# Shaping a nanobody against the toxin RelE

How does a binder cover a greasy surface that is bordered by charges and backbone groups in need of partners? That is the problem posed by this site on RelE, a bacterial addiction module toxin, where leucines and isoleucines from helix and strand lie near glutamates and arginines. All structures and binding effects described here are computed predictions, not laboratory measurements.

The target sequence: MQTVIETEEYLKDAKRVGLSEQERMSIVEYFARHPDAGDEIQGTGGARKVRFAGKGKGKRGGYRVITFFSGTDIPVFLLNVFAKNERIDLSQAERNELKVILGTLAAAYRRKRAR

The starting nanobody: QVQLQESGGGLVAAGGSLRLSCAASGNTDWIISMGWYRQAPGKERELVASINSNGSTKYADSVKGRFTISRDNAKNTVYLAMASLKPEDTAVYYCAAKVLDPGRIFVRLADGIAYWGQGTQVTVSS

Computed backbone of the complex, before any changes:
């Protein structure tokens, strides 16, 4: 099982879209067992998108979780979560910026571990 | 916490050259990009040149072909080589670093915390 980190932005998203504590726990456990799950977002250097079915009532249908997976030697990061009706199209410029940021994150974690 | 120390400014005749240096210290492993901005009197601070952690560079149109940004990874130091200087290049030049905050990464906007040097004056006489 791999370490999973819920970022502050992910936790803000989770509150905004109304994820229960049980749903948060289930998502964490899923990525701990399947850290490379989902479809890679092209040009981002490792961001991935995974759909989850919602357990919510009313109009909630499901969620899309954005993760960063770089290898088994560093944690998988939960970056954002969106409701299924939210738009998450990224421009090429946004993808390029995210690639630099995610590469920096991975390199920094690997240097921390090497010490 | 990243600290930036600039050096290399001064007075130079038009057509001359200067090299600015910016040494970074502190938590430098988290730097996403470093660069130079300048502010002339009565004007807004503008980007001059930047270099990302992957080596990619950007330049303002007004300095392309005359200025070169480079980085010495071993010293965590960024340089701005300025050639063919013009009076219009007169400004205070600021080093800046964009530093990753791991808790604030998000897909749409991954903003870091900006750190600034104290500024160094470049004056180009005609």
């Amino acid at each position: 099982m791999q370490t999973v980190i819920e970022t502050e932005e992910y936790l803000k998203d989770a509150k905004r879209v109304g994820l229960s504590e049980q749903e948060r726990m289930s998502i964490v456990e899923y990525f701990a067992r399947h850290p490379d799950a989902g479809d890679e977002i092209q040009g981002t250097g490792g961001a991935r998108k995974v759909r989850f079915a919602g357990k919510g009532k009313g109009k909630r249908g499901g969620y899309r979780v954005i993760t960063f997976f770089s290898g088994t030697d560093i944690p998988v990061f939960l970056l954002n979560v969106f409701a299924k009706n939210e738009r998450i199209d990224l421009s090429q410029a946004e993808r390029n910026e995210l690639k630099v940021i995610l590469g920096t994150l991975a390199a920094a974690y690997r240097r921390k571990r090497a010490r | 916490q990243v600290q930036l120390q600039e050096s290399g400014g001064g007075l130079v005749a038009a057509g001359g050259s200067l090299r600015l240096s910016c040494a970074a210290s502190g938590n430098t492993d988290w730097i996403i990009s470093m660069g130079w901005y300048r502010q002339a009197p009565g004007k807004e601070r503008e980007l001059v040149a930047s270099i990302n952690s992957n080596g990619s560079t950007k330049y303002a149109d007004s300095v392309k072909g005359r200025f070169t940004i480079s980085r010495d990874n071993a010293k965590n130091t960024v340089y701005l080589a300025m050639a063919s200087l013009k009076p219009e290049d007169t400004a205070v030049y600021y080093c800046a670093a964009k530093v990753l905050d791991p808790g604030r990464i998000f897909v749409r906007l991954a903003d870091g915390i900006a750190y600034w040097g104290q500024g160094t004056q470049v004056t180009v006489s005609s």

Numbering is sequential along each chain and follows no antibody scheme. Every edit is made in the binder, and each variant is built on the running best and compared with it.

## The loops beside the target's glutamates and helix

What happens if CDR3 takes P102I and G103P together? The variant ranks lower than the start. Binder G103 originally forms backbone hydrogen bonds with target E8 and E9, while binder P102 grazes target T7 and L105. Proline has no amide hydrogen to donate and might disrupt that pairing, but the variant cannot be placed reliably enough to tell.

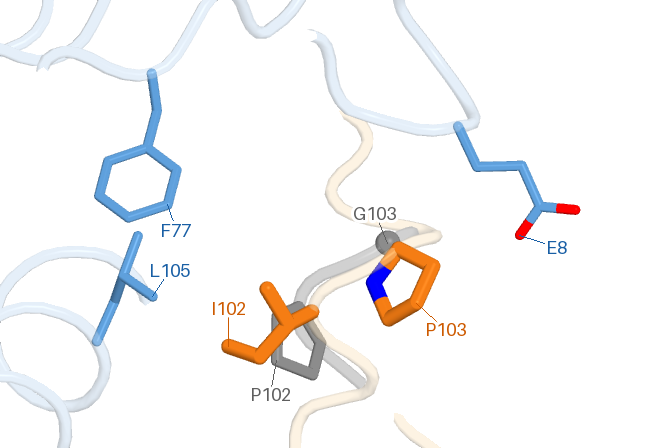
G103P and P102I near target E8, F77 and L105, with old side chains gray, new ones orange and target residues blue. The close-ups each come from a single predicted structure, whose polar contacts are dashed; only those that persist from model to model count as bonds in the text.

How about I31T, S53G and R104M, one edit in each CDR? The predicted effect is negative. In the start, binder S53 hydrogen-bonds to target T104, which binder I31 also brushes, and binder R104 lightly meets target E8 and E9. Glycine removes the serine hydroxyl and methionine removes a complementary charge. Either could matter, though the new binding geometry is uncertain.

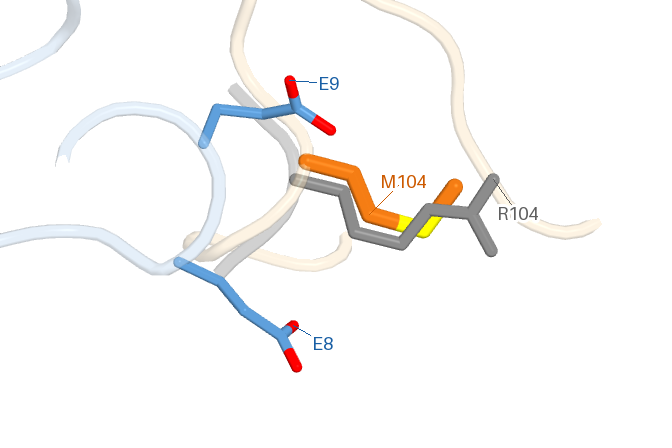
R104M beside target E8 and E9.

What do you expect from P102S, I105Y and A110M, all in CDR3? They are predicted to diminish binding. Binder I105 had rested against target L79, I101 and L105, and binder A110 against target I101. The larger replacements may crowd this patch while serine loosens the loop, but no dependable pose emerges to show it.

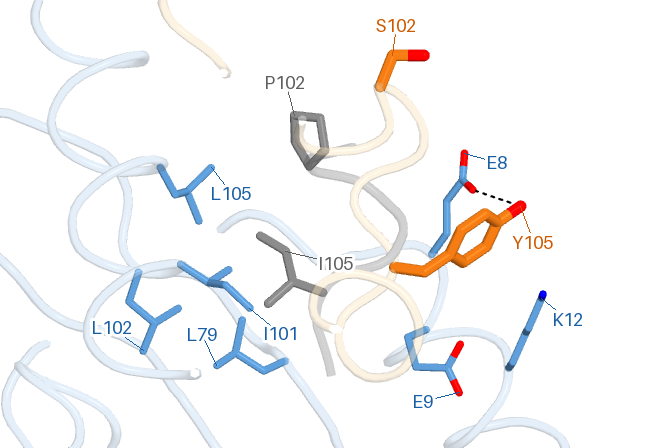
I105Y and P102S with target residues including L79, I101, L102 and L105.

## CDR3 along the target's strand

Suppose we combine N54D in CDR2 with F106G in CDR3: which way does it go? This is a large predicted gain, and the variant becomes the running best. Binder position 54 only skims target V100, before and after. Binder F106 had leaned on target E9, whereas the glycine lightly approaches target L79, N80 and L98.

Binder R104 now forms a salt bridge with target E9, although it also nears the like charge of target K12, and binder A110 leaves target I101. Removing the ring plausibly lets the loop settle closer to the strand, but neither edit is tested alone.

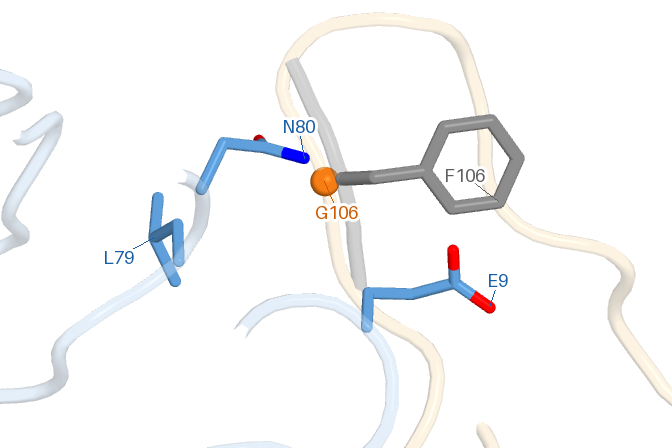
F106G near target E9, L79 and N80.

Where do I32V in CDR1 and I105L and R108Y in CDR3 take us? The variant ranks higher, and all three edits carry forward. Binder V32 keeps the contact with target I101 and adds target T104. Binder L105 stays against target L79, gives up target L105 and gains a backbone hydrogen bond to target T7.

At binder position 108, tyrosine trades a salt bridge with target E94 for packing against target F82 and L90, while preserving the hydrogen bond to the backbone of target D89. A ring with a polar tip seems suited to that mixed surface.

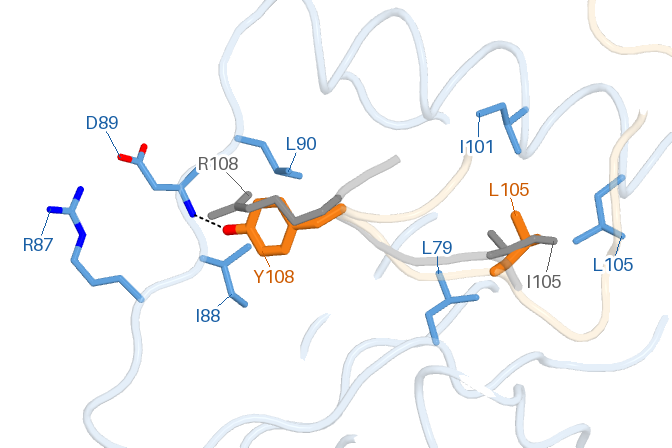
I105L and R108Y with target residues including L79, D89, L90 and I101.

What follows if CDR3 receives P102G and L105D? A large predicted loss follows. Binder position 102 loses its contact with target L105, and the aspartate leaves target T7 and L79, merely grazing target E8. The whole pose shifts: some new contacts form, but binder W30 parts from target L105 and K112, and binder V32 from target I101. The cost of burying a carboxylate, together with a more flexible loop, could explain the movement.

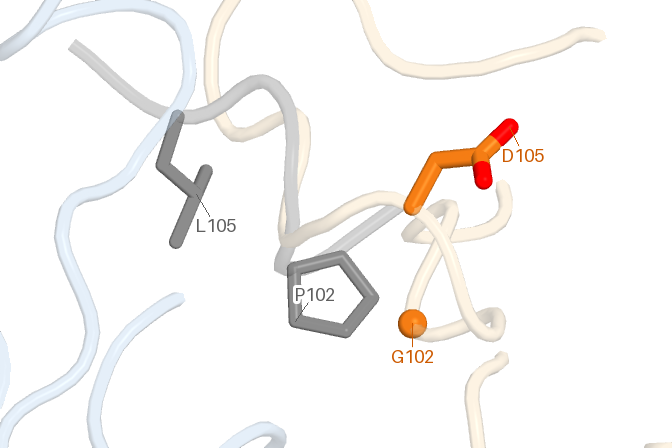
L105D and P102G, with the old binder laid onto the new pose.

How do V32H, L105H and V107L fare together? They rank far lower, and the model finds no trustworthy placement. All three original residues touch nonpolar side chains, with binder V107 sitting against target I66, L79 and L98. Polar histidine rings may fit poorly in such surroundings, and the leucine's own effect cannot be separated from theirs.

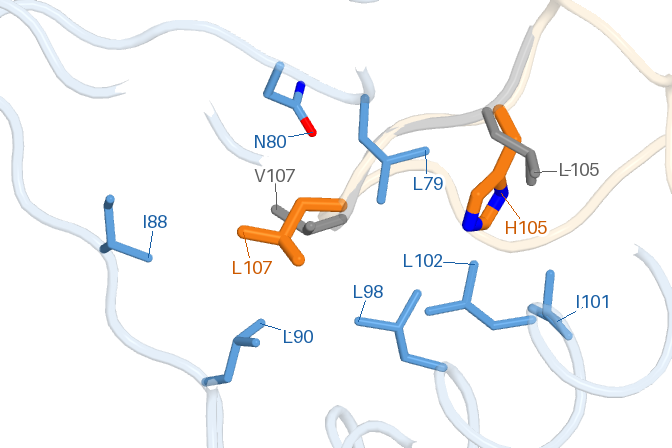
V107L and L105H with target residues including L79, N80, L98 and I101.

What would S53Q, G106Y and V107Y do? They are predicted to diminish binding sharply. Binder Q53 loses serine's hydrogen bond to target T104, and binder Y106 puts a ring back against target E9. Binder Y107 spreads widely, reaching target I41, F82, I88 and L90 among others, while binder Y108 moves its hydrogen bond from the backbone of target D89 to that of target R87.

Notice that broader contact need not mean a better design. The result fits the idea that a ring at binder position 106 is unfavorable, though the other edits may contribute.

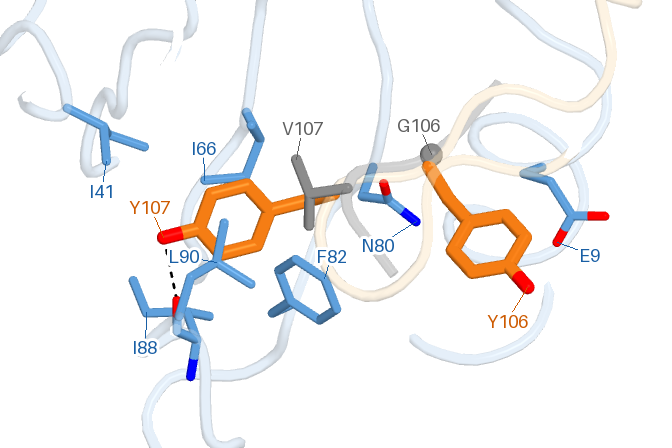
V107Y and G106Y with target residues including E9, I41, F82, I88 and L90.

And if we make I31L, L105Q and Y108N? The predicted effect is strongly negative. Binder I31 was only marginally engaged, but binder L105 covered target L79, and binder Y108 covered target F82 and L90. Amides are probably poor substitutes on these greasy surfaces, although the new contacts cannot be assigned with confidence.

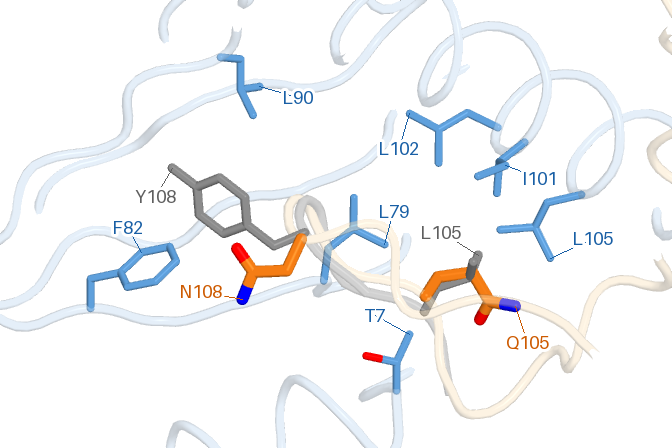
L105Q and Y108N with target residues including T7, L79, F82 and L90.

What comes of G103K, L105V and D111F in CDR3? Predicted binding is essentially unchanged, so the running best stays. Binder K103 keeps the backbone pairing with target E8 and also lies against that residue. Binder V105 retains target T7 and L79 and adds target I101, while binder position 111 has no lasting contact either way. Elsewhere, binder V107 gains target F82 and binder W30 loses target K112. Valine appears to be another acceptable aliphatic residue at binder position 105.

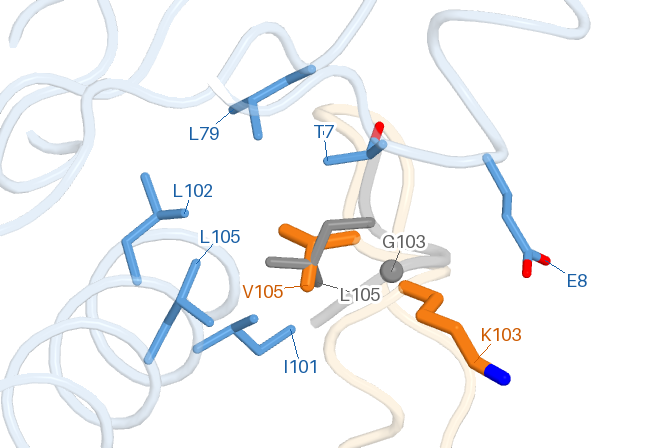
L105V and G103K with target residues including T7, E8, L79 and I101.

How does the design respond to V107I and A110E, also in CDR3? The pair is predicted to boost binding and joins the running best. Binder I107 keeps the backbone hydrogen bond to target N80 and the contacts with target L79 and L98, exchanging target I66 for F82 and L90. Binder L100 also gains target T104.

One extra carbon may fill this hydrophobic hollow better. Binder position 110 holds no steady contact before or after, so contacts do not reveal the glutamate's share.

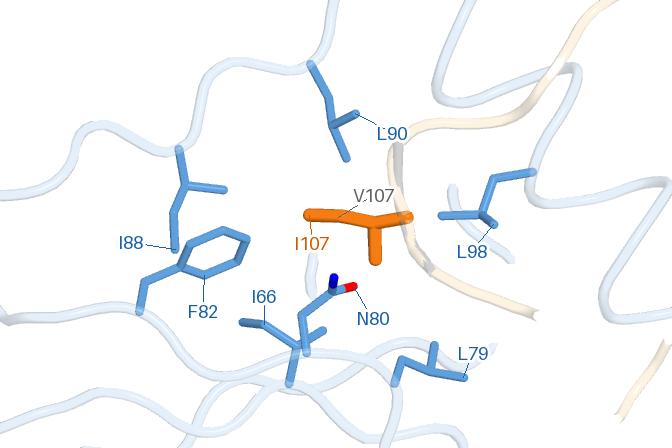
V107I among target residues including I66, L79, F82, L90 and L98.

What if L105R accompanies the reversal I107V? The variant ranks far lower. The arginine keeps the backbone bond to target T7 and still meets target I101, but loses target L79. The valine gives up target F82 and L90, and binder L109 comes away from target L98 and I101. Since valine served in an earlier running best, a charge in the nonpolar patch is the likelier main problem, though both edits may cost something.

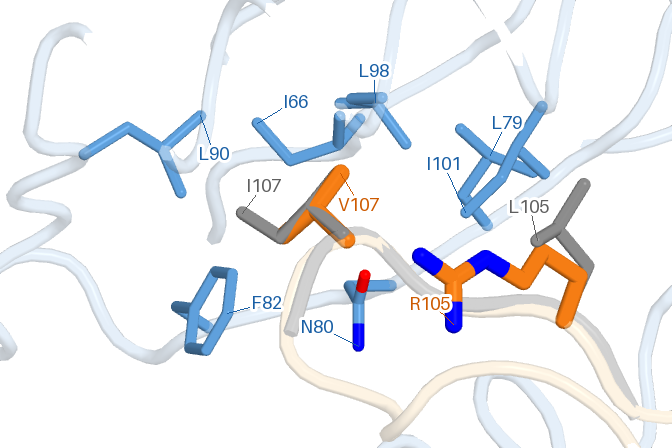
I107V and L105R with target residues including L79, F82, L90, L98 and I101.

## The edges of the site

Which way do N52T, G103D and G112V move the design? They bring a predicted loss. Binder T52 meets target V100 as asparagine did, and binder position 112 stays unengaged. Binder D103 preserves the backbone bond with target E8 but sets a negative charge beside it. Binder R104 stops packing against that glutamate, and binder W30 loses target K112. Because the variant with lysine at binder position 103 held level, charge repulsion is a reasonable inference.

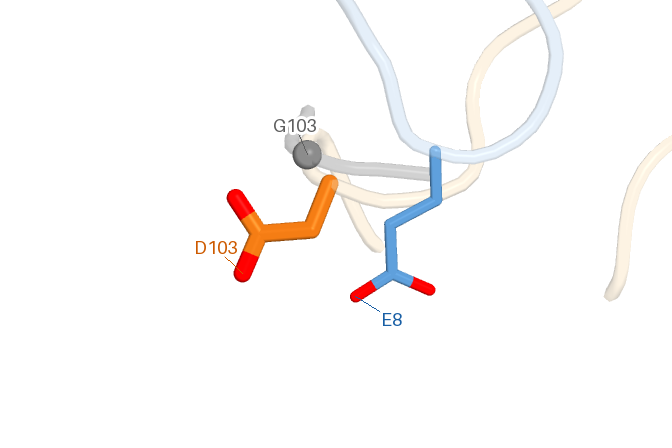
G103D beside target E8.

What is your guess for the neighboring edits R104F and L105P? The predicted loss is large. Binder R104 had formed a salt bridge with target E8, whereas phenylalanine only brushes target T7, E8 and E9. Proline retains the backbone bond to target T7 but loses target L79 and I101. That bond apparently cannot make up for the missing charge pairing and packing.

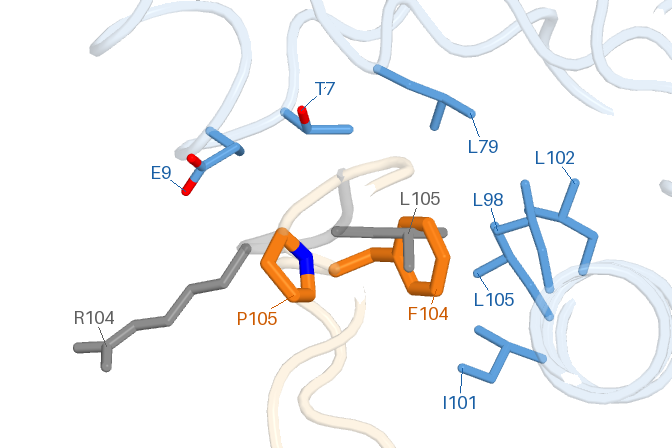
L105P and R104F with target residues including T7, E9, L79 and I101.

How does W30L in CDR1 do alongside K98R and G112V in CDR3? The combination ranks lower. Binder W30 spans target L105, A108, Y109 and K112 along the helix, while leucine reaches only target A108. Binder R98 preserves lysine's salt bridge with target E97, and binder V112 just grazes target I101. Reduced helix coverage is the most visible explanation, but G112V appears in two lower-ranking variants and may share the responsibility.

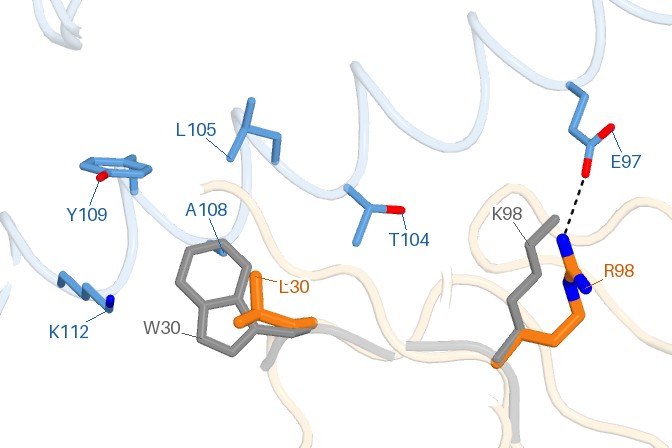
W30L and K98R with target residues including E97, L105, A108, Y109 and K112.

## The whole interface

The best design overall is the one reached with V107I and A110E, which also carries I32V, N54D, I105L, F106G and R108Y. It ranks far higher than the start, and its interface is predicted with moderate confidence.

Its sequence: QVQLQESGGGLVAAGGSLRLSCAASGNTDWIVSMGWYRQAPGKERELVASINSDGSTKYADSVKGRFTISRDNAKNTVYLAMASLKPEDTAVYYCAAKVLDPGRLGIYLEDGIAYWGQGTQVTVSS

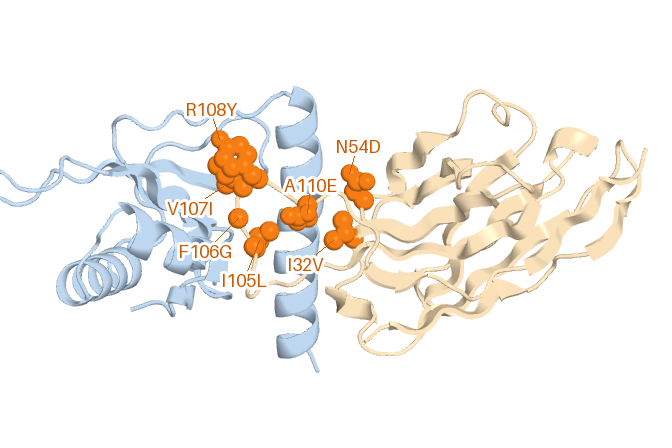
The final complex, with the target pale blue, the binder pale orange and side chains that differ from the start as orange spheres.

So what does this target want? Because the edits come in groups, preferences at single positions remain inferences. The predictions favor a CDR3 that hydrogen-bonds through its backbone to target T7, E8 and N80 while covering the nonpolar patch. In the binder, that means a modest aliphatic residue such as leucine or valine at 105, glycine at 106, isoleucine at 107 and tyrosine at 108, supported by L100 and L109.

Around that center, they favor keeping the binder's broad W30 ring and small hydrophobic V32 on the helix, with binder S53 bonded to target T104. Complementary charges line the rim: binder R104 with target E8, binder K98 with target E97, and binder D29 with target R111 and R115.

The predictions weigh against charged, polar, aromatic or proline residues at binder position 105, rings at 106, tyrosine at 107, and aspartate or proline at 103. They also discourage shrinking binder W30 or giving up the charge of binder R104.